The target is a CdiI immunity protein domain-containing protein from Arthrobacter.

Target sequence: MQFETAYTAMTTSFLTLREVHLHYLNSGGSFDELEVDAYLHGLAPLPREERNCLAQALNELLDDLLAAGLPACAARATYSGSFPADGDQGVGRVDATVAGGTVLG

Starting nanobody, numbered sequentially along the chain: QVQLVESGGGLVQAGGSLRLSCAASGSIGRILMMGWYRQAPGKQRDFLAVIDEEGSTSYADSVKGRFTISRDNAKNTAYLQMNSLKVEDTAVYYCAASDDYNPGSAYWGQGTQVTVSS

Folding the sequences together gives this model.
Amino acid sequence: MQFETAYTAMTTSFLTLREVHLHYLNSGGSFDELEVDAYLHGLAPLPREERNCLAQALNELLDDLLAAGLPACAARATYSGSFPADGDQGVGRVDATVAGGTVLG
Amino acid sequence: QVQLVESGGGLVQAGGSLRLSCAASGSIGRILMMGWYRQAPGKQRDFLAVIDEEGSTSYADSVKGRFTISRDNAKNTAYLQMNSLKVEDTAVYYCAASDDYNPGSAYWGQGTQVTVSS
């Protein structure tokens, strides 16, 4: 699920939540550290654009590690880009909540 | 292993209040966050509130100002105080918790029914 790829990218690259959240805010994110932390653990939803902003912030930090010559071989955070008649029921808020809980692995 | 048991649900009149409890038991691993959710018949499960170890909280807009999450770390218990209840608050209410081992392994309770009658 989208939150799982973001969590893996953060932890495998040894980035702290604080570092990630600060860059997410600098990239236009609007949710606080608790809300981002809860999202990354599958306990709270974020809107699609906020999830993608977080993924982008993470991937930029991964790129910075690589540019500094550090071995950041973590998988990258993924994006949610589906459009059409998703009926907004598929908006990340639902997927993030359910994916952290029960039916979605 | 952590087990979560919700209690405090029941029948209440509109305008009334209820307090739900969620007690975590079993393995005493570090429980970082606890949250409350609900699911009405035929609807998706909705996020309501979350609280971290230090007591910082966040709420869904739909319940802000009416519901309050709190936590007793000594008892590994979270509470949801629900005030000014409305018929649309009728749902099964679930508790969840995460620990610091696996982000995708949140623990879920079995749920407690809350029914608000007018």
């Amino acid at each position: 699920m989208q939150f799982e790829t973001a969590y893996t990218a953060m932890t495998t690259s040894f980035l702290t939540l604080r570092e990630v959240h600060l860059h997410y805010l600098n990239s236009g994110g609007s949710f606080d550290e608790l809300e981002v932390d809860a999202y990354l653990h599958g306990l709270a939803p974020l809107p699609r654009e906020e999830r993608n902003c977080l993924a982008q912030a993470l991937n930029e930090l991964l790129d910075d590690l690589l540019a500094a010559g550090l071995p950041a071989c973590a998988a990258r955070a993924t994006y949610s880009g589906s459009f059409p008649a998703d009926g907004d029921q598929g908006v990340g808020r639902v997927d993030a909540t359910v994916a952290g809980g029960t039916v979605l692995g | 292993q952590v087990q979560l048991v919700e209690s405090g649900g029941g029948l209440v009149q509109a305008g009334g209040s209820l307090r739900l409890s969620c007690a975590a038991s079993g393995s005493i691993g570090r429980i970082l966050m606890m949250g409350w959710y609900r699911q009405a018949p035929g609807k998706q499960r909705d996020f309501l509130a979350v609280i971290d170890e230090e007591g910082s909280t966040s709420y869904a807009d739909s319940v802000k100002g009416r519901f309050t999450i709190s936590r007793d770390n000594a008892k590994n218990t979270a509470y949801l105080q629900m005030n000014s209840l409305k018929v649309e608050d009728t749902a099964v209410y679930y508790c969840a918790a995460s620990d610091d081992y696996n982000p995708g392994s949140a623990y879920w309770g079995q749920g407690t029914q809350v029914t608000v009658s007018s």

Every structure and binding outcome here was computed, and none was measured.

The first mutant carried T57V in the binder's CDR2, and its predicted affinity was about the same as that of the starting design, which remained the incumbent. Thr57 only grazed the target's Leu34, as did the valine. Trading a hydroxyl for a methyl group seemed to matter little at such a marginal contact.

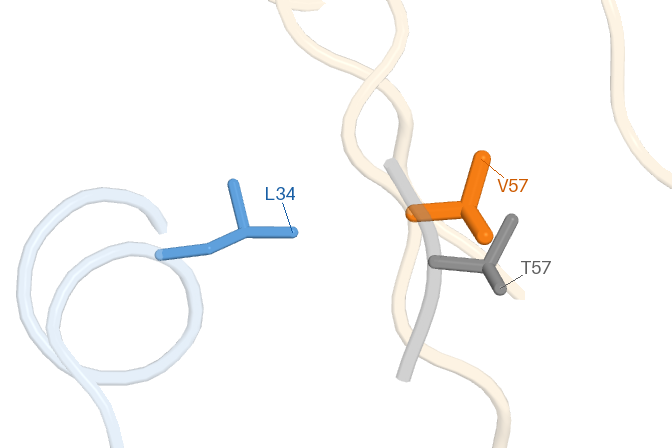
T57V beside the target's Leu34, with the old side chain gray, the new one orange and target residues blue. Throughout, dashed lines are the polar contacts of just the one model drawn; only those that persist from model to model count as bonds in the text.

V50L, also in CDR2, lowered predicted affinity. The binder's Val50 rested against Ala38 on a target helix, whereas the leucine mutant could not be placed with confidence. Alanine's small side chain lets a partner come close to the helix, and the longer leucine may have needed more room than was available.

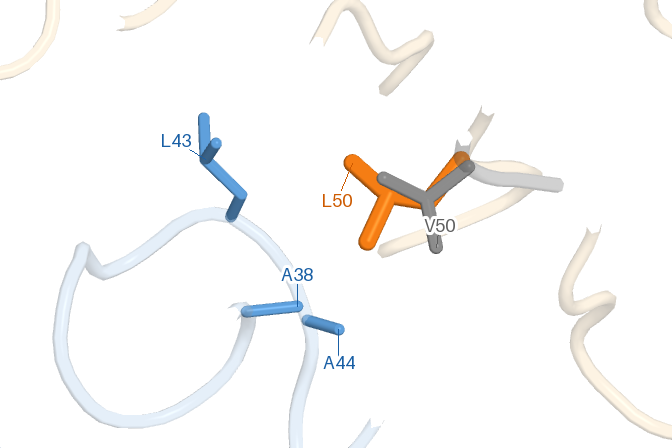
V50L with the target's Ala38, Leu43 and Ala44.

A mutant combining M33H in CDR1 with A106Y in CDR3 came out behind in the prediction. The binder's Met33 had spread across the target's Asp37, Ala38, His41 and Leu43, while Ala106 just reached Leu43. The mutant had no reliable pose. A rigid, polar histidine might have replaced methionine poorly, or tyrosine might have crowded the interface, but the two effects could not be separated.

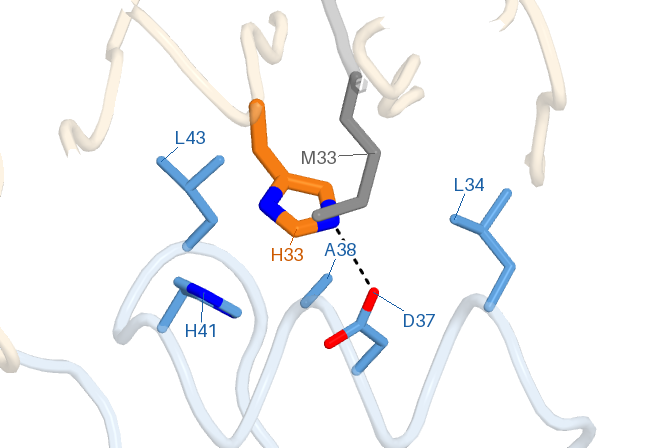
M33H among the target's Leu34, Asp37, Ala38, His41 and Leu43.

With P103I in CDR3, predicted affinity was essentially unchanged. The pose shifted, but isoleucine lay against the target's Tyr7 as proline had. Either side chain can offer a nonpolar surface to an aromatic ring, and the incumbent kept its proline.

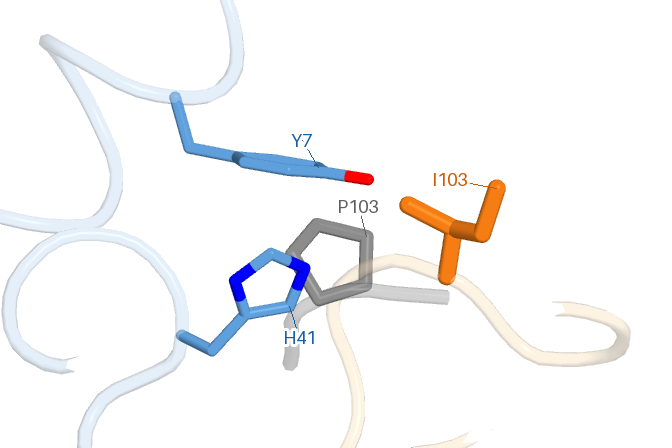
P103I near the target's Tyr7 and His41, with the old binder laid onto the new pose.

The mutation V50A gave a lower predicted affinity. With alanine in place of the valine that met the target's Ala38, the bound arrangement became uncertain. Since both a longer and a shorter nonpolar side chain had fallen behind, this contact appeared to depend on a close match in size.

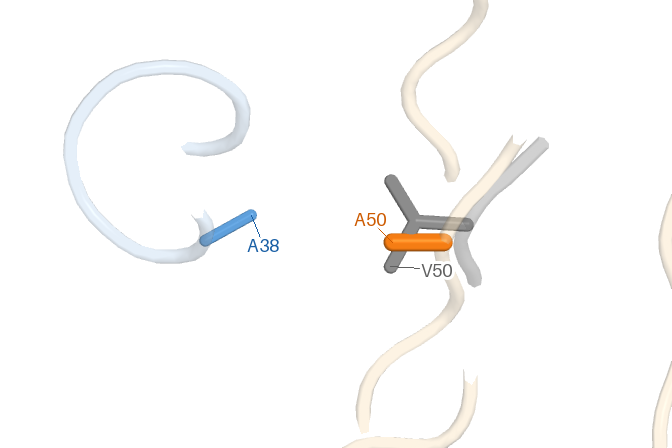
V50A opposite the target's Ala38.

P103W came out level with the incumbent in the prediction and was not kept. Tryptophan took over proline's contact with the target's Tyr7. That so large a ring brought neither gain nor penalty suggested that the position had room to spare and contributed little.

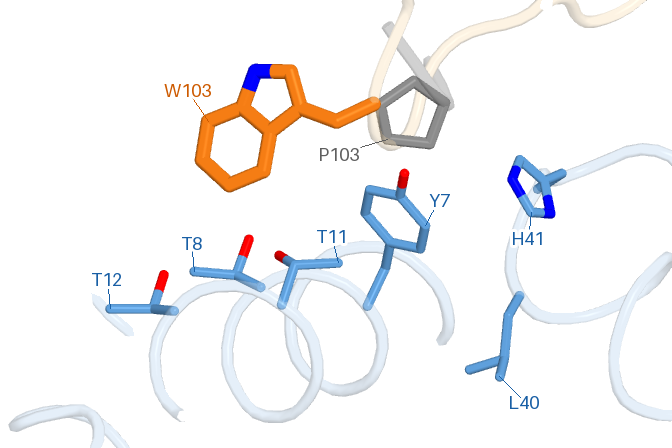
P103W with the target's Tyr7, Thr8, Thr11, Thr12, Leu40 and His41.

Predicted affinity was lower for S58R in CDR2 together with S98N in CDR3. The binder's Ser58 had made a hydrogen bond to the target's Glu35, and Ser98 had lain against Leu43. No dependable pose emerged for the mutant. Arginine can pair with glutamate, but its length may not have suited a spot that serine already reached. Alternatively, asparagine's polar amide may have sat badly against leucine.

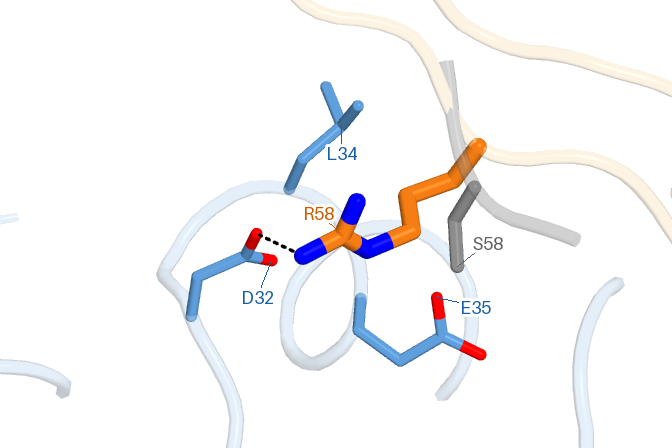
S58R near the target's Asp32, Leu34 and Glu35.

The CDR2 pair D52N and T57Y came out ahead in the prediction, and this mutant became the incumbent. Asn52 lay against the target's Leu34 as Asp52 had, and Tyr57, like threonine, only brushed it. The pose shifted, and the binder's Met33 lost its contact with the target's His41. These contacts did not explain the gain. Removing a negative charge beside a leucine, on an acidic stretch of the target, could have helped, but neither mutation was tested alone.

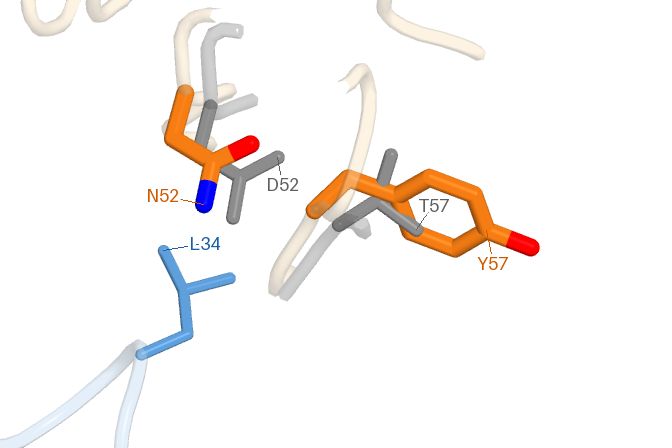
D52N and T57Y beside the target's Leu34.

Adding N52Y and P103V to the new incumbent made predicted affinity much lower. The binder's Asn52 had met the target's Leu34, and Pro103 had met Tyr7, but the mutant's position on the target was uncertain. Because position 103 had tolerated isoleucine and tryptophan, a bulky tyrosine at 52 was the likelier cause, although that tolerance had been seen in the starting design.

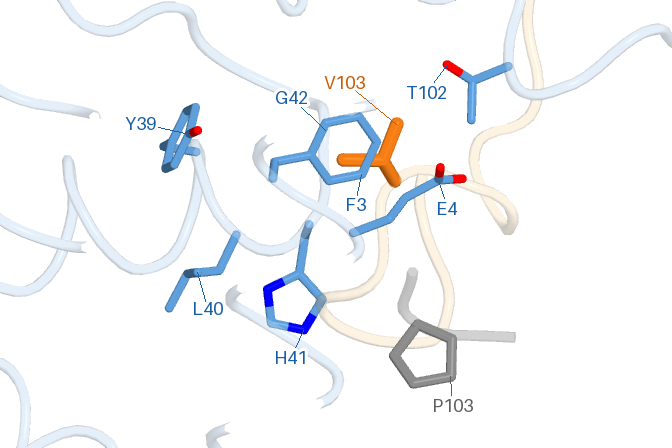
P103V near the target's Tyr39, Leu40, His41 and Gly42, with the mutant laid onto the earlier design's pose.

M33V with P103T fell behind the incumbent in the prediction. Met33 had been covering the target's Asp37, Ala38 and Leu43, with Pro103 against Tyr7, and the mutant yielded no trustworthy pose. Valine is shorter than methionine and branches next to the backbone, so it may have failed to span that patch. The threonine could also have contributed.

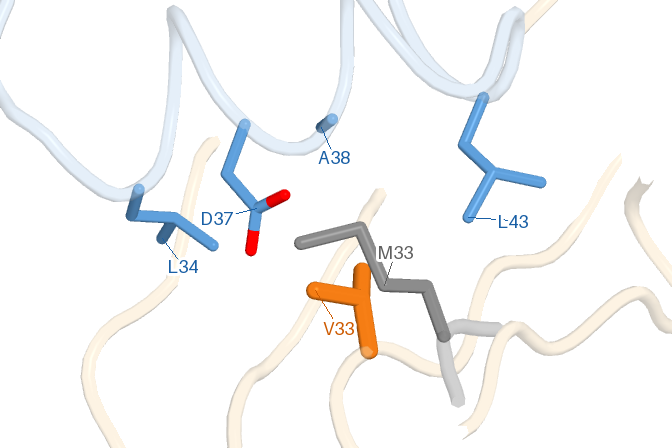
M33V with the target's Leu34, Asp37, Ala38 and Leu43.

For V50D combined with P103V, predicted affinity was far lower. Neither the contact from Val50 to the target's Ala38 nor that from Pro103 to Tyr7 could be followed into the mutant, whose placement was unreliable. Burying a carboxylate against alanine would cost it its water without supplying a partner, which could account for the loss. Still, Val103 had now appeared in two large losses and could not be cleared.

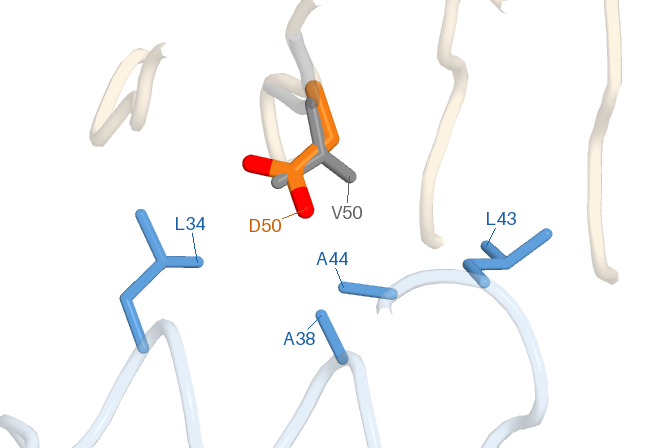
V50D near the target's Leu34, Ala38, Leu43 and Ala44, with the mutant laid onto the earlier design's pose.

V50A, this time made in the incumbent carrying Asn52 and Tyr57, came out far behind in the prediction. Once more, shortening the side chain that faced the target's Ala38 left no convincing pose. The same direction in two backgrounds strengthened the inference that valine's two methyl groups filled space that needed filling.

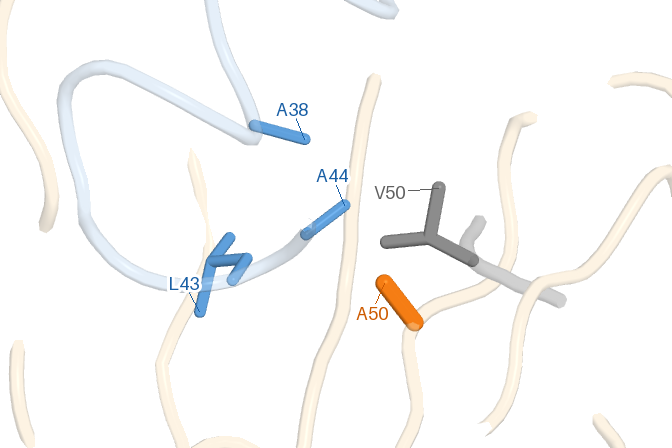
V50A with the target's Ala38, Leu43 and Ala44.

M33L raised predicted affinity and was carried forward in a new incumbent. In a shifted pose, leucine kept methionine's contacts with the target's Asp37, Ala38 and Leu43 and regained the one with His41. Leucine is nonpolar and similar to methionine in volume, but less flexible, so it may have filled this patch at a smaller cost in lost motion. As a single mutation, it could be credited with the gain.

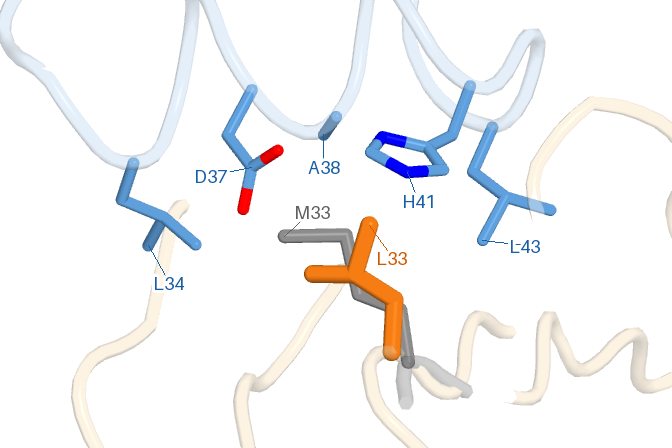
M33L among the target's Leu34, Asp37, Ala38, His41 and Leu43.

With S98V, predicted affinity was much higher, and this mutant took over as the incumbent. By this stage the binder's Ser98 lay against the target's His41, and valine reached both His41 and Leu43. The pose shifted again, bringing the binder's Ser56 against the target's Leu34. Replacing a small polar side chain with a branched hydrocarbon probably buried Leu43 better, and the adjustment across the interface may have added to the benefit.

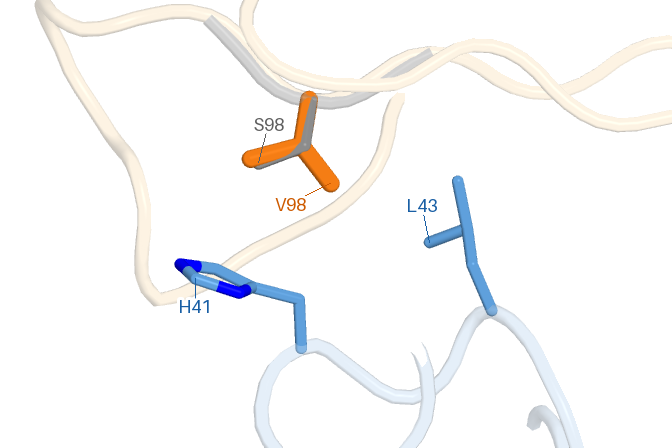
S98V with the target's His41 and Leu43, with the old binder laid onto the new pose.

V50W left the mutant far behind in the prediction. In the incumbent, Val50 touched the target's Leu43 as well as Ala38, and with tryptophan there the complex could not be modelled confidently. A site that had not accepted leucine was unlikely to have room for an indole ring.

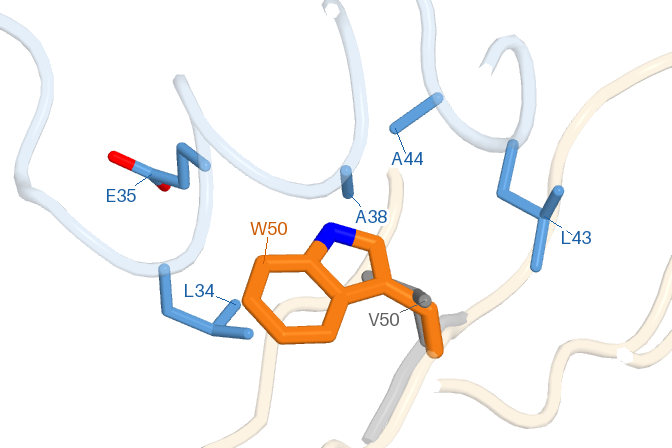
V50W near the target's Leu34, Glu35, Ala38, Leu43 and Ala44, with the mutant laid onto the earlier design's pose.

P103S made no clear difference to predicted affinity, so the incumbent stood. Pro103 now only skimmed the target's Tyr7 and His41, whereas serine formed a hydrogen bond to Tyr7 in a shifted pose. A hydrogen bond at the edge of an interface often just replaces one to water, which may be why this one brought no advantage.

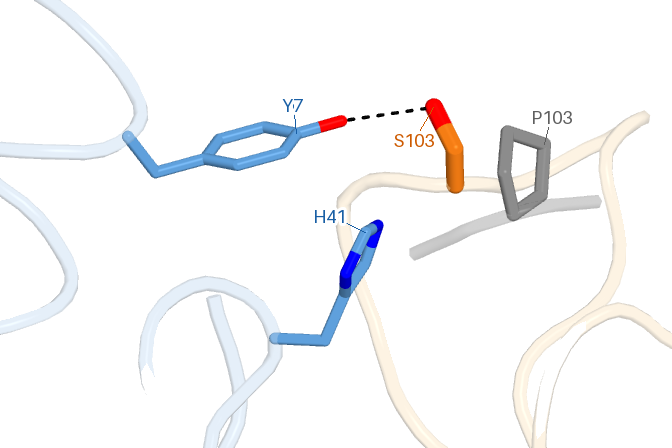
P103S near the target's Tyr7 and His41.

A96N in CDR3 also finished about even in the prediction and was not adopted. The binder's Ala96 had been in slight contact with the target's Leu43, and asparagine pressed against it more fully as the pose shifted. Any benefit from the extra contact may have been offset by setting a polar amide against a hydrocarbon.

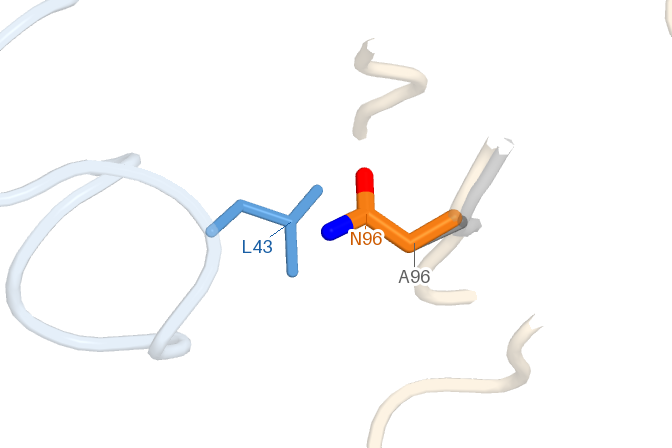
A96N beside the target's Leu43.

The best design overall was the incumbent carrying M33L, D52N, T57Y and S98V. Its predicted affinity was much higher than that of the starting nanobody, and its interface was modelled with confidence.

Final sequence: QVQLVESGGGLVQAGGSLRLSCAASGSIGRILLMGWYRQAPGKQRDFLAVINEEGSYSYADSVKGRFTISRDNAKNTAYLQMNSLKVEDTAVYYCAAVDDYNPGSAYWGQGTQVTVSS

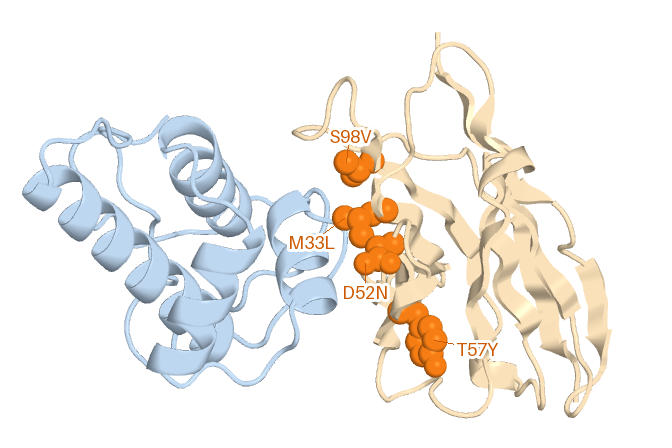
The final complex, with the target pale blue, the binder pale orange and the side chains that differ from the start as orange spheres.

On this target, the predictions favored closely fitted aliphatic side chains over the surface formed by its Asp37, Ala38, His41 and Leu43. In the final model, the binder's Leu33 lay against Asp37 and His41, Val50 against Ala38 and Leu43, and Val98 against His41 and Leu43. Leucine was preferred to methionine at 33, and valine strongly to serine at 98. Valine was preferred to every smaller or larger side chain tried at 50.

Around this core, the binder's Asn52 and Ser56 met the target's Leu34, and Ser58 made a hydrogen bond to Glu35. The predictions favored Asn52 and Tyr57 as a pair, without showing which mattered. In the framework, the binder's Tyr37 touched the target's Leu43 and hydrogen-bonded to its backbone, while Phe47 covered Ala44 and Pro45. Neither was varied, so their importance rested on the models alone.

The predictions argued most clearly against resizing the binder's position 50. With less certainty, since each came with another mutation, they also disfavored Asp50, His33 or Val33, Tyr52, Arg58, Asn98, Tyr106, and Val103 or Thr103. Single mutations at 57, 96 and 103 changed little, even when they added a contact or a hydrogen bond. What the predictions rewarded most was a nonpolar side chain of the proper size against the target's His41 and Leu43.